# Antibody Fv design against a secreted protein

The starting Fv covered three adjoining parts of its target, a secreted protein (possibly one domain of it): a helical segment, a strand surface and a tryptophan-bearing loop. All structures and outcomes here were computed, and no binding was measured.

Target sequence: MVRLRSALLALLTAAACVALPGSWASASPGDTATMCSSSLTPSGWVDVQWWNSWACGTTFNPNMKKIQQVSGMPIGSTVNACASTLPPAGWVQVNRFYSGACQYSAVPSHDPNTWTIKRVS

Starting design: VH: EVQLVESGGGLVQPGGSLRLSCAASGFTFGNPGMHWVRQAPGKGLEWVAYISGDGSRTSYADSVKGRFTISADTSKNTAYLQMNSLRAEDTAVYYCARYSFEPVRTSGKFTTELKAYWGQGTLVTVSS VL: DIQMTQSPSSLSASVGDRVTITCRASQSIYNYLAWYQQKPGKAPKLLIYSASTLASGVPSRFSGSRSGTDFTLTISSLQPEDFATYYCQQGYGGVATFGQGTKVEIK

Numbering is sequential along each chain. H: and L: mark the binder's heavy and light chains, and target residues have no prefix. The long CDR-H3 lay across the helix at W24 and the strand around T34, while both chains met the loop around W54.

Trial 1. H:F27Y + H:T112I + L:G93A + L:G94D was made on the starting design. H:T112 had packed against W24 and A33 and hydrogen-bonded to the T34 backbone. L:G93 had grazed T58 and T59, the L:G94 backbone had bonded to T58, and H:F27 had no steady contact. The predicted outcome was a large loss of binding. No reliable pose emerged, but isoleucine lacks threonine's hydroxyl, and replacing both glycines may have strained CDR-L3.

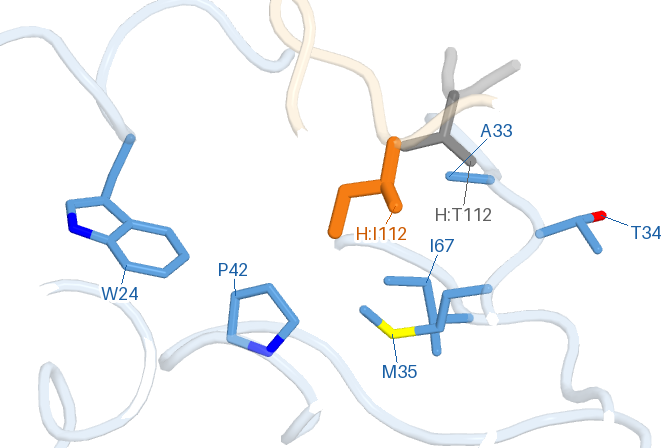
H:T112I is shown near W24, A33 and T34, with the old side chain gray, the new one orange and target residues blue. Only one of the repeated predictions is pictured each time, with dashes for its possible hydrogen bonds; the text follows the consensus of the predictions, so the two can differ.

Trial 2. H:Y99V + L:G91D replaced a ring lying against W54 and A55 and a glycine brushing N52 and W54. The variant was predicted to reduce affinity sharply, and it could not be placed confidently. Removing aromatic surface while adding charge beside W54 plausibly made a poorer seat for its indole.

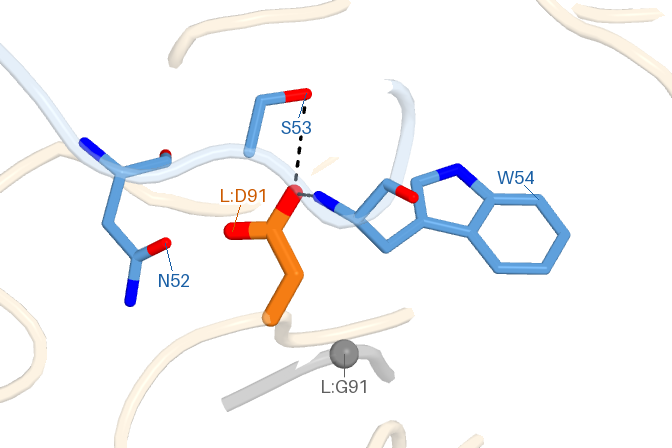
L:G91D is shown beside N52, S53 and W54.

Trial 3. In H:G26H + H:H35Y + H:P103L + H:L114I, only the glycine had lacked a steady contact. H:H35 had touched W54, H:P103 had met S23 and W24, and H:L114 had rested on A55. Modelled binding was far weaker than that of the working design. Without a dependable pose, the cause remained unclear.

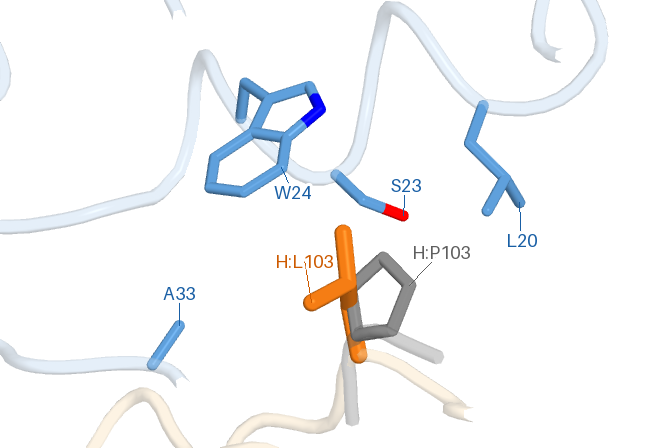
H:P103L is shown with L20, S23, W24 and A33.

Trial 4. H:N31S + H:T112F + L:G91H + L:A96V shortened a hydrogen-bond partner of S38 and S39, and enlarged the threonine at A33 and T34 and two residues bordering W54. Under these edits, predicted affinity fell steeply. The complex was too uncertain to read, though crowding at the strand or around W54 was possible.

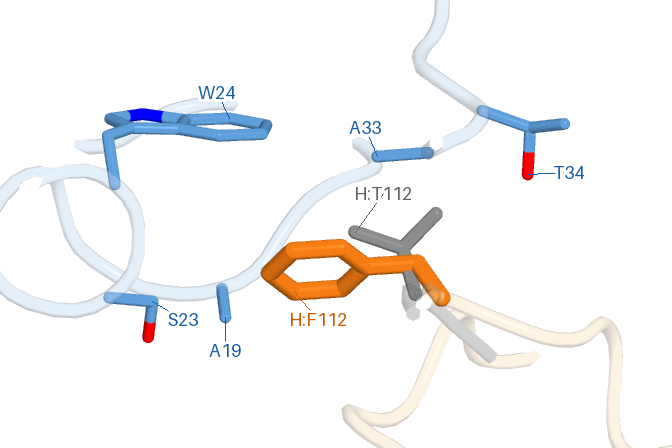
H:T112F is shown near W24, A33 and T34.

Trial 5. L:Y32Q + L:Y49W changed a CDR-L1 tyrosine that had leaned on N52 and bonded to its backbone, and a framework tyrosine without steady contact. The model suggested higher affinity than before, and this became the working design. L:Q32 kept the backbone bond, L:W49 reached M64, and H:Y50 gained a bond to the C56 backbone, although H:Y99 lost its packing with A55 and L:A96 with W54. The larger ring meeting a nonpolar methionine may have helped, but neither edit was tried alone.

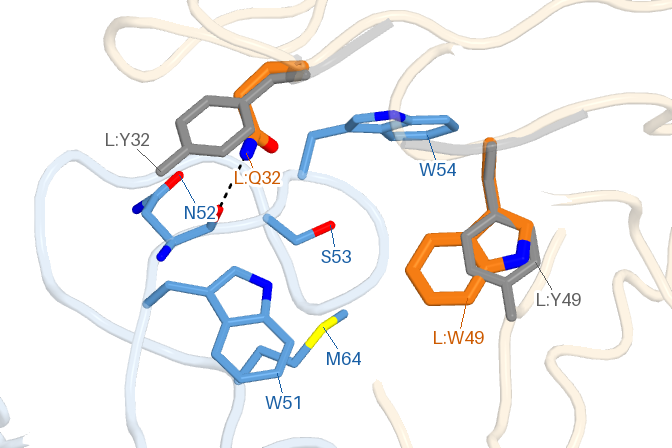
L:Y32Q + L:Y49W is shown with N52, W54 and M64.

Trial 6. H:F29Y added a hydroxyl to a CDR-H1 residue with no lasting target contact. Per the model, it probably enhanced recognition, and it was carried forward. H:Y29 only brushed W24, so the contacts did little to explain the gain.

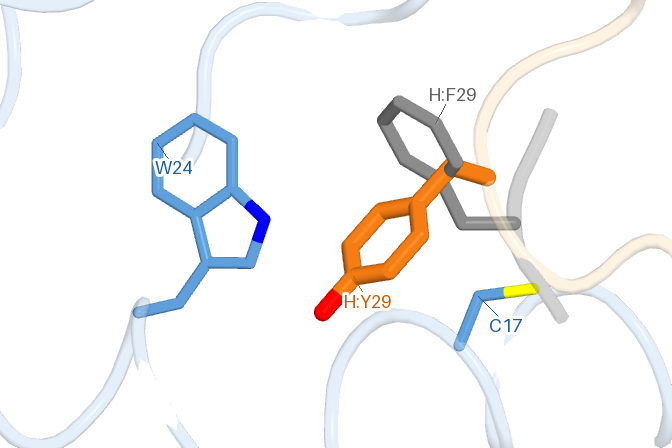
H:F29Y is shown with C17 and W24.

Trial 7. H:P103I + H:T106I replaced the CDR-H3 proline against S23 and W24 and a threonine without a steady partner. The computed outcome was a loss of binding, and the pair was set aside. H:I103 added packing and a backbone hydrogen bond with G22, and H:I106 met A19. However, the pose shifted: H:T112 left W24, and L:Q32 lost bonds to N52 and the W54 backbone. These losses may have outweighed the additions, which included renewed packing around W54 and A55.

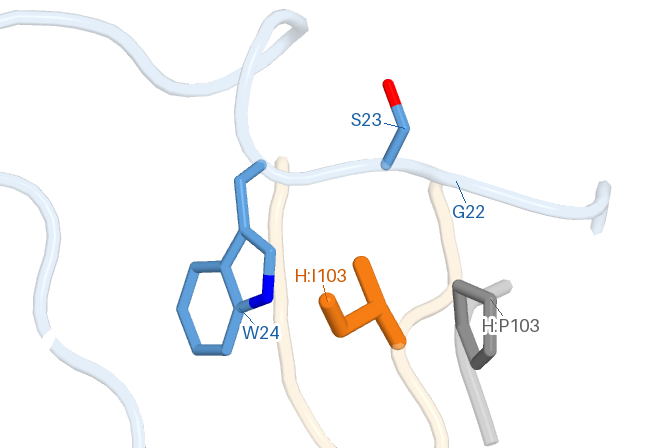
H:P103I is shown beside G22, S23 and W24.

Trial 8. H:R57K + H:Y99F + H:P103I + L:A96W involved both loop and helix. H:R57 had bonded to T59 and touched N61, H:Y99 had lain against W54, H:P103 against S23 and W24, and L:A96 had skimmed T58. The variant was predicted to enhance affinity, and all four edits were kept. H:F99 and L:W96 both pressed against W54, H:I103 spanned G22 to W24, and H:Y50 gained T58, while H:K57 only grazed T59. A fuller aromatic enclosure of W54 was a likely reason, though no edit was isolated.

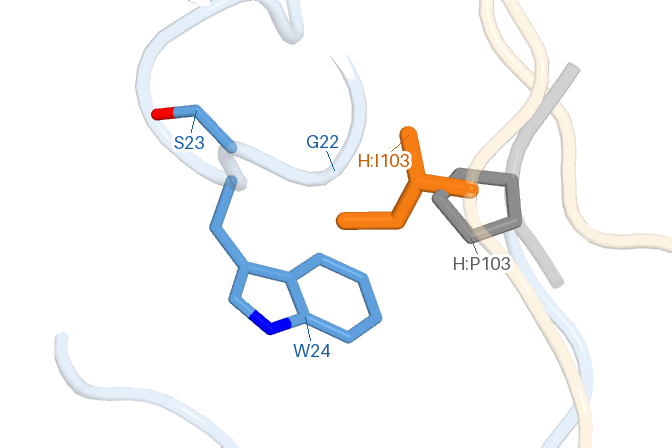
H:P103I is shown with G22, S23 and W24.

Trial 9. H:F110W + L:W49I + L:G93W + L:V95H enlarged a ring nested among W24, A27, D31 and W45, and removed one covering W54, A55 and M64. L:G93 and L:V95 had lightly touched F60 and T58, respectively. Predicted binding was far weaker than the working design's, with no trustworthy pose. Tryptophan may have overfilled the H:F110 site, or isoleucine left W54 less covered.

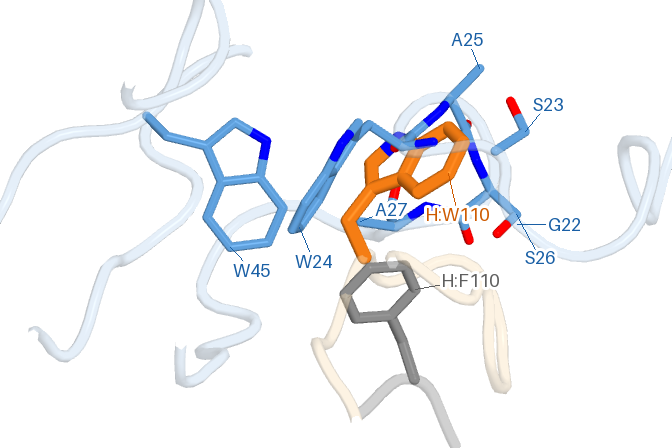
H:F110W is shown among W24, A27 and W45.

Trial 10. H:G30T + H:F99L + H:F101L + L:S50T removed the H:F99 ring from W54 and the H:F101 ring from T34, M35, C36 and M64. H:G30 had just reached S39, and L:S50 had grazed W54. Computed affinity dropped sharply. The leucines kept those partners except T34, but H:I103 lost G22, H:T112 lost A33 and L:W49 lost M64. Leucine, smaller than phenylalanine and not flat, may have supported the surrounding interface less well.

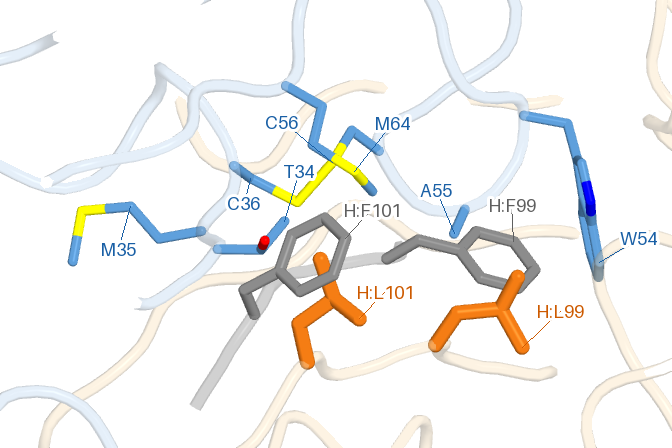
H:F99L + H:F101L is shown with T34, M35, C36, W54 and M64.

Trial 11. H:K57S + H:I103F + L:Q32D + L:W49Y revisited earlier edits. H:K57 had grazed T59, H:I103 had covered G22 to W24, L:Q32 had bonded to N52 and the W54 backbone, and L:W49 had met W54, A55 and M64. The model suggested lower affinity than before. H:S57 had no steady contact, H:F103 lost S23, L:D32 lost the N52 bond and L:Y49 merely brushed W54. Despite gains elsewhere, the shorter light-chain side chains probably reached too little of the target.

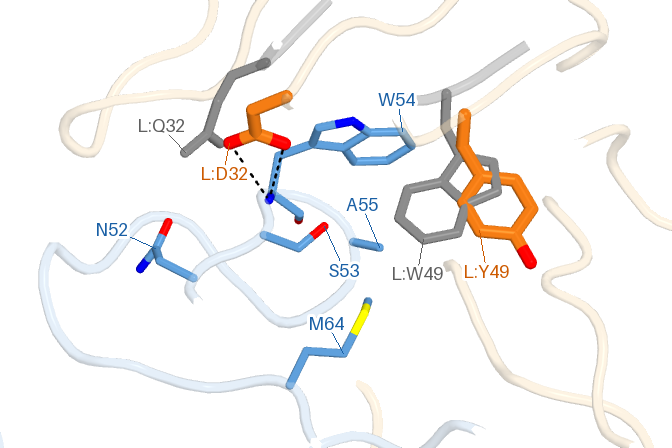
L:Q32D + L:W49Y is shown with N52, W54, A55 and M64.

Trial 12. H:Y50W + H:F99Y + H:F101W + H:T112R enlarged four contact residues. H:Y50 had lain on G57 and T58, H:F99 on W54, and the other two along the strand from A33 to C36. Per the model, this probably impaired recognition severely, and no credible pose remained. Bulk against the strand was a likelier cause than H:Y99, which earlier working designs had carried.

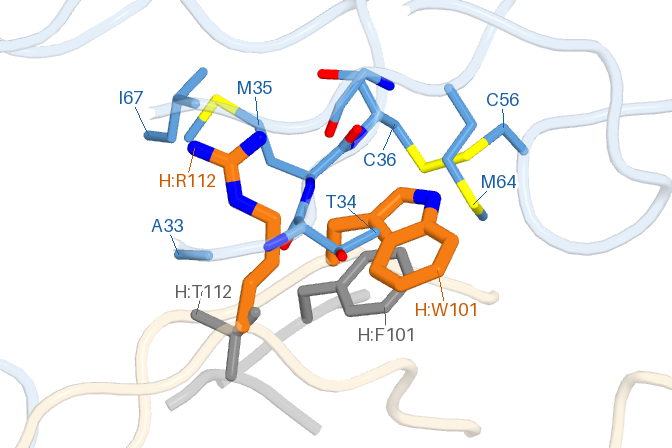
H:F101W + H:T112R is shown near A33, T34, C36 and M64.

Trial 13. H:G30K + H:Y50L replaced the glycine at the edge of S39 and the tyrosine over G57 and T58. The predicted outcome was a large loss of binding, with the placement uncertain. A flat ring suits the exposed backbone at a glycine, so leucine may have fitted G57 poorly, but lysine could equally have disturbed CDR-H1.

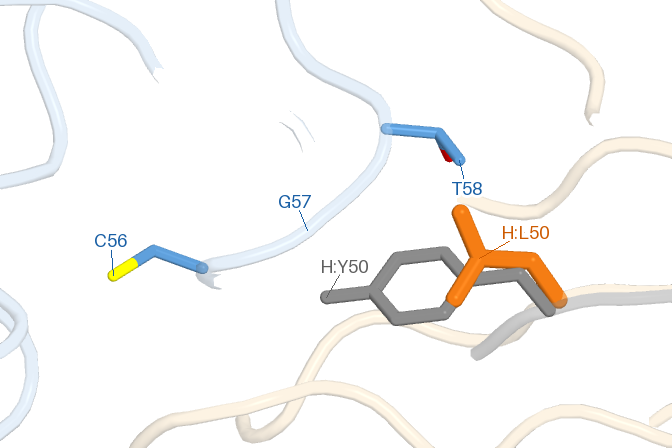
H:Y50L is shown beside C56, G57 and T58.

Trial 14. H:G30P + H:F99L + H:L114Y + L:S50D altered the packing of H:F99 against W54 and H:L114 against A55, along with the faint contacts of H:G30 with S39 and L:S50 with W54. The variant was predicted to reduce affinity greatly. Its contacts could not be read reliably. Proline may have distorted CDR-H1, and the edits again removed a ring and added an acid near W54.

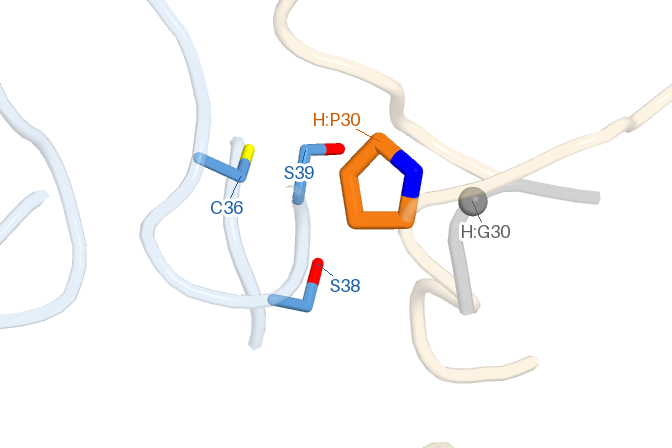
H:G30P is shown with C36, S38 and S39.

Trial 15. H:R105E reversed the charge of a CDR-H3 residue that had rested on S26 and bonded to its backbone. Modelled binding was on par with that of the working design, which kept arginine. H:E105 hydrogen-bonded to S26, while H:F110 lost D31. Serine can partner either side chain, so positive charge appeared unnecessary here.

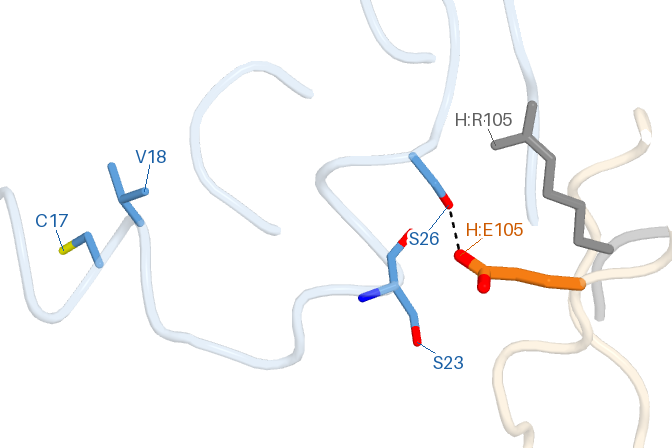
H:R105E is shown near S23 and S26.

Trial 16. H:T106I + H:S107G + L:N31D + L:G94M changed three residues without steady contacts and a CDR-L3 glycine that had skimmed T58 and F60. Predicted affinity moved upward, and all four edits were kept. H:I106 settled against A19 and L:M94 against T59 and F60, while H:G107 and L:D31 found no steady partner. Backbone hydrogen bonds joined H:I103 to G22 and H:R105 to L20, and H:R105 added a bond to S26. Nonpolar contact at both margins plausibly helped, though H:T106I had also been in the losing pair of trial 7.

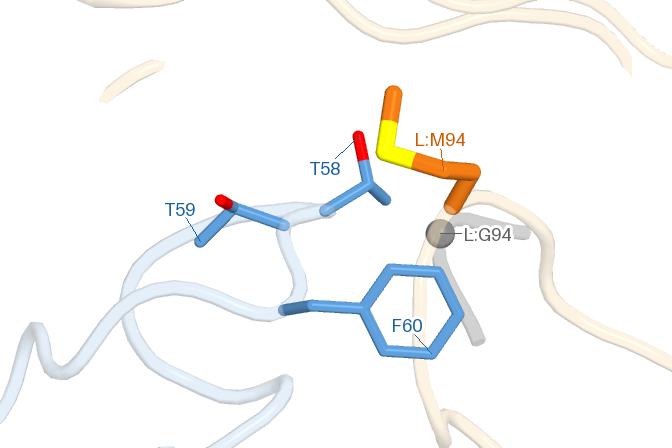
L:G94M is shown beside T58, T59 and F60.

Trial 17. H:R105F + H:F110H + L:Q32H + L:Q89Y replaced the arginine bonded to L20 and S26, the ring between W24 and W45, the glutamine bonded to N52 and W54, and another glutamine grazing W54. The model suggested far lower affinity and gave no settled pose. Polar histidine may have suited the H:F110 site poorly, or tyrosine may have crowded W54.

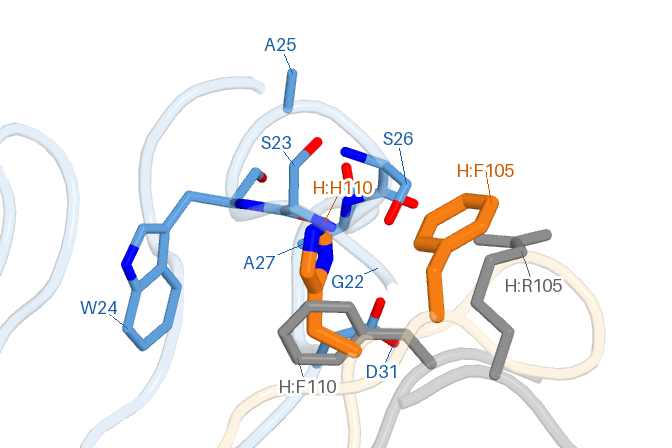
H:R105F + H:F110H is shown with W24, S26, A27 and D31.

The best design came from trial 16 and combined the edits of trials 5, 6, 8 and 16. It was predicted to bind far better than the start, with a confidently modelled interface.

Final design: VH: EVQLVESGGGLVQPGGSLRLSCAASGFTYGNPGMHWVRQAPGKGLEWVAYISGDGSKTSYADSVKGRFTISADTSKNTAYLQMNSLRAEDTAVYYCARFSFEIVRIGGKFTTELKAYWGQGTLVTVSS VL: DIQMTQSPSSLSASVGDRVTITCRASQSIYDQLAWYQQKPGKAPKLLIWSASTLASGVPSRFSGSRSGTDFTLTISSLQPEDFATYYCQQGYGMVWTFGQGTKVEIK

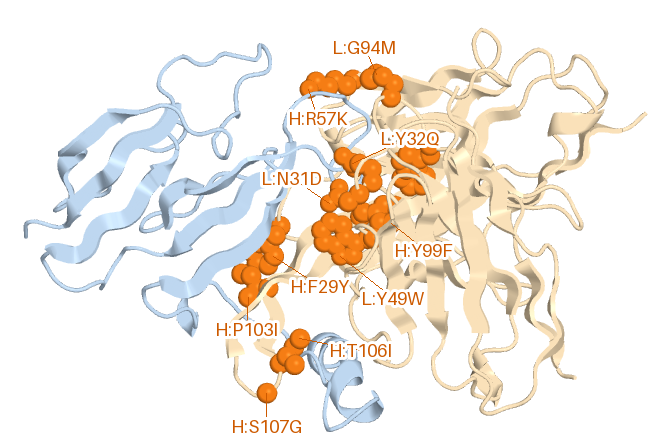
The final complex is shown with the target pale blue, the binder pale orange and side chains that differ from the start as orange spheres.

The predictions favored an aromatic enclosure for W54, built from H:F99, L:W96 and L:W49, with L:Q32 supplying neutral hydrogen bonds alongside. Farther along that loop, they favored a flat ring at H:Y50 and a flexible nonpolar side chain at L:M94. Across the strand and helix, the preferred designs kept phenylalanine at H:F101 and H:F110 and a small hydrogen-bonding residue at H:T112. Branched nonpolar H:I103 and H:I106 covered G22 to W24 and A19, though they came out ahead only alongside other edits. H:Y29 was the only gain isolated to one edit, and H:R105 tolerated charge reversal.

The predictions disfavored variants that put acids beside W54, enlarged H:T112, replaced H:G30 or H:F110, or exchanged contact rings for aliphatic side chains. Those warnings came from combined edits, so each is less certain for any single position.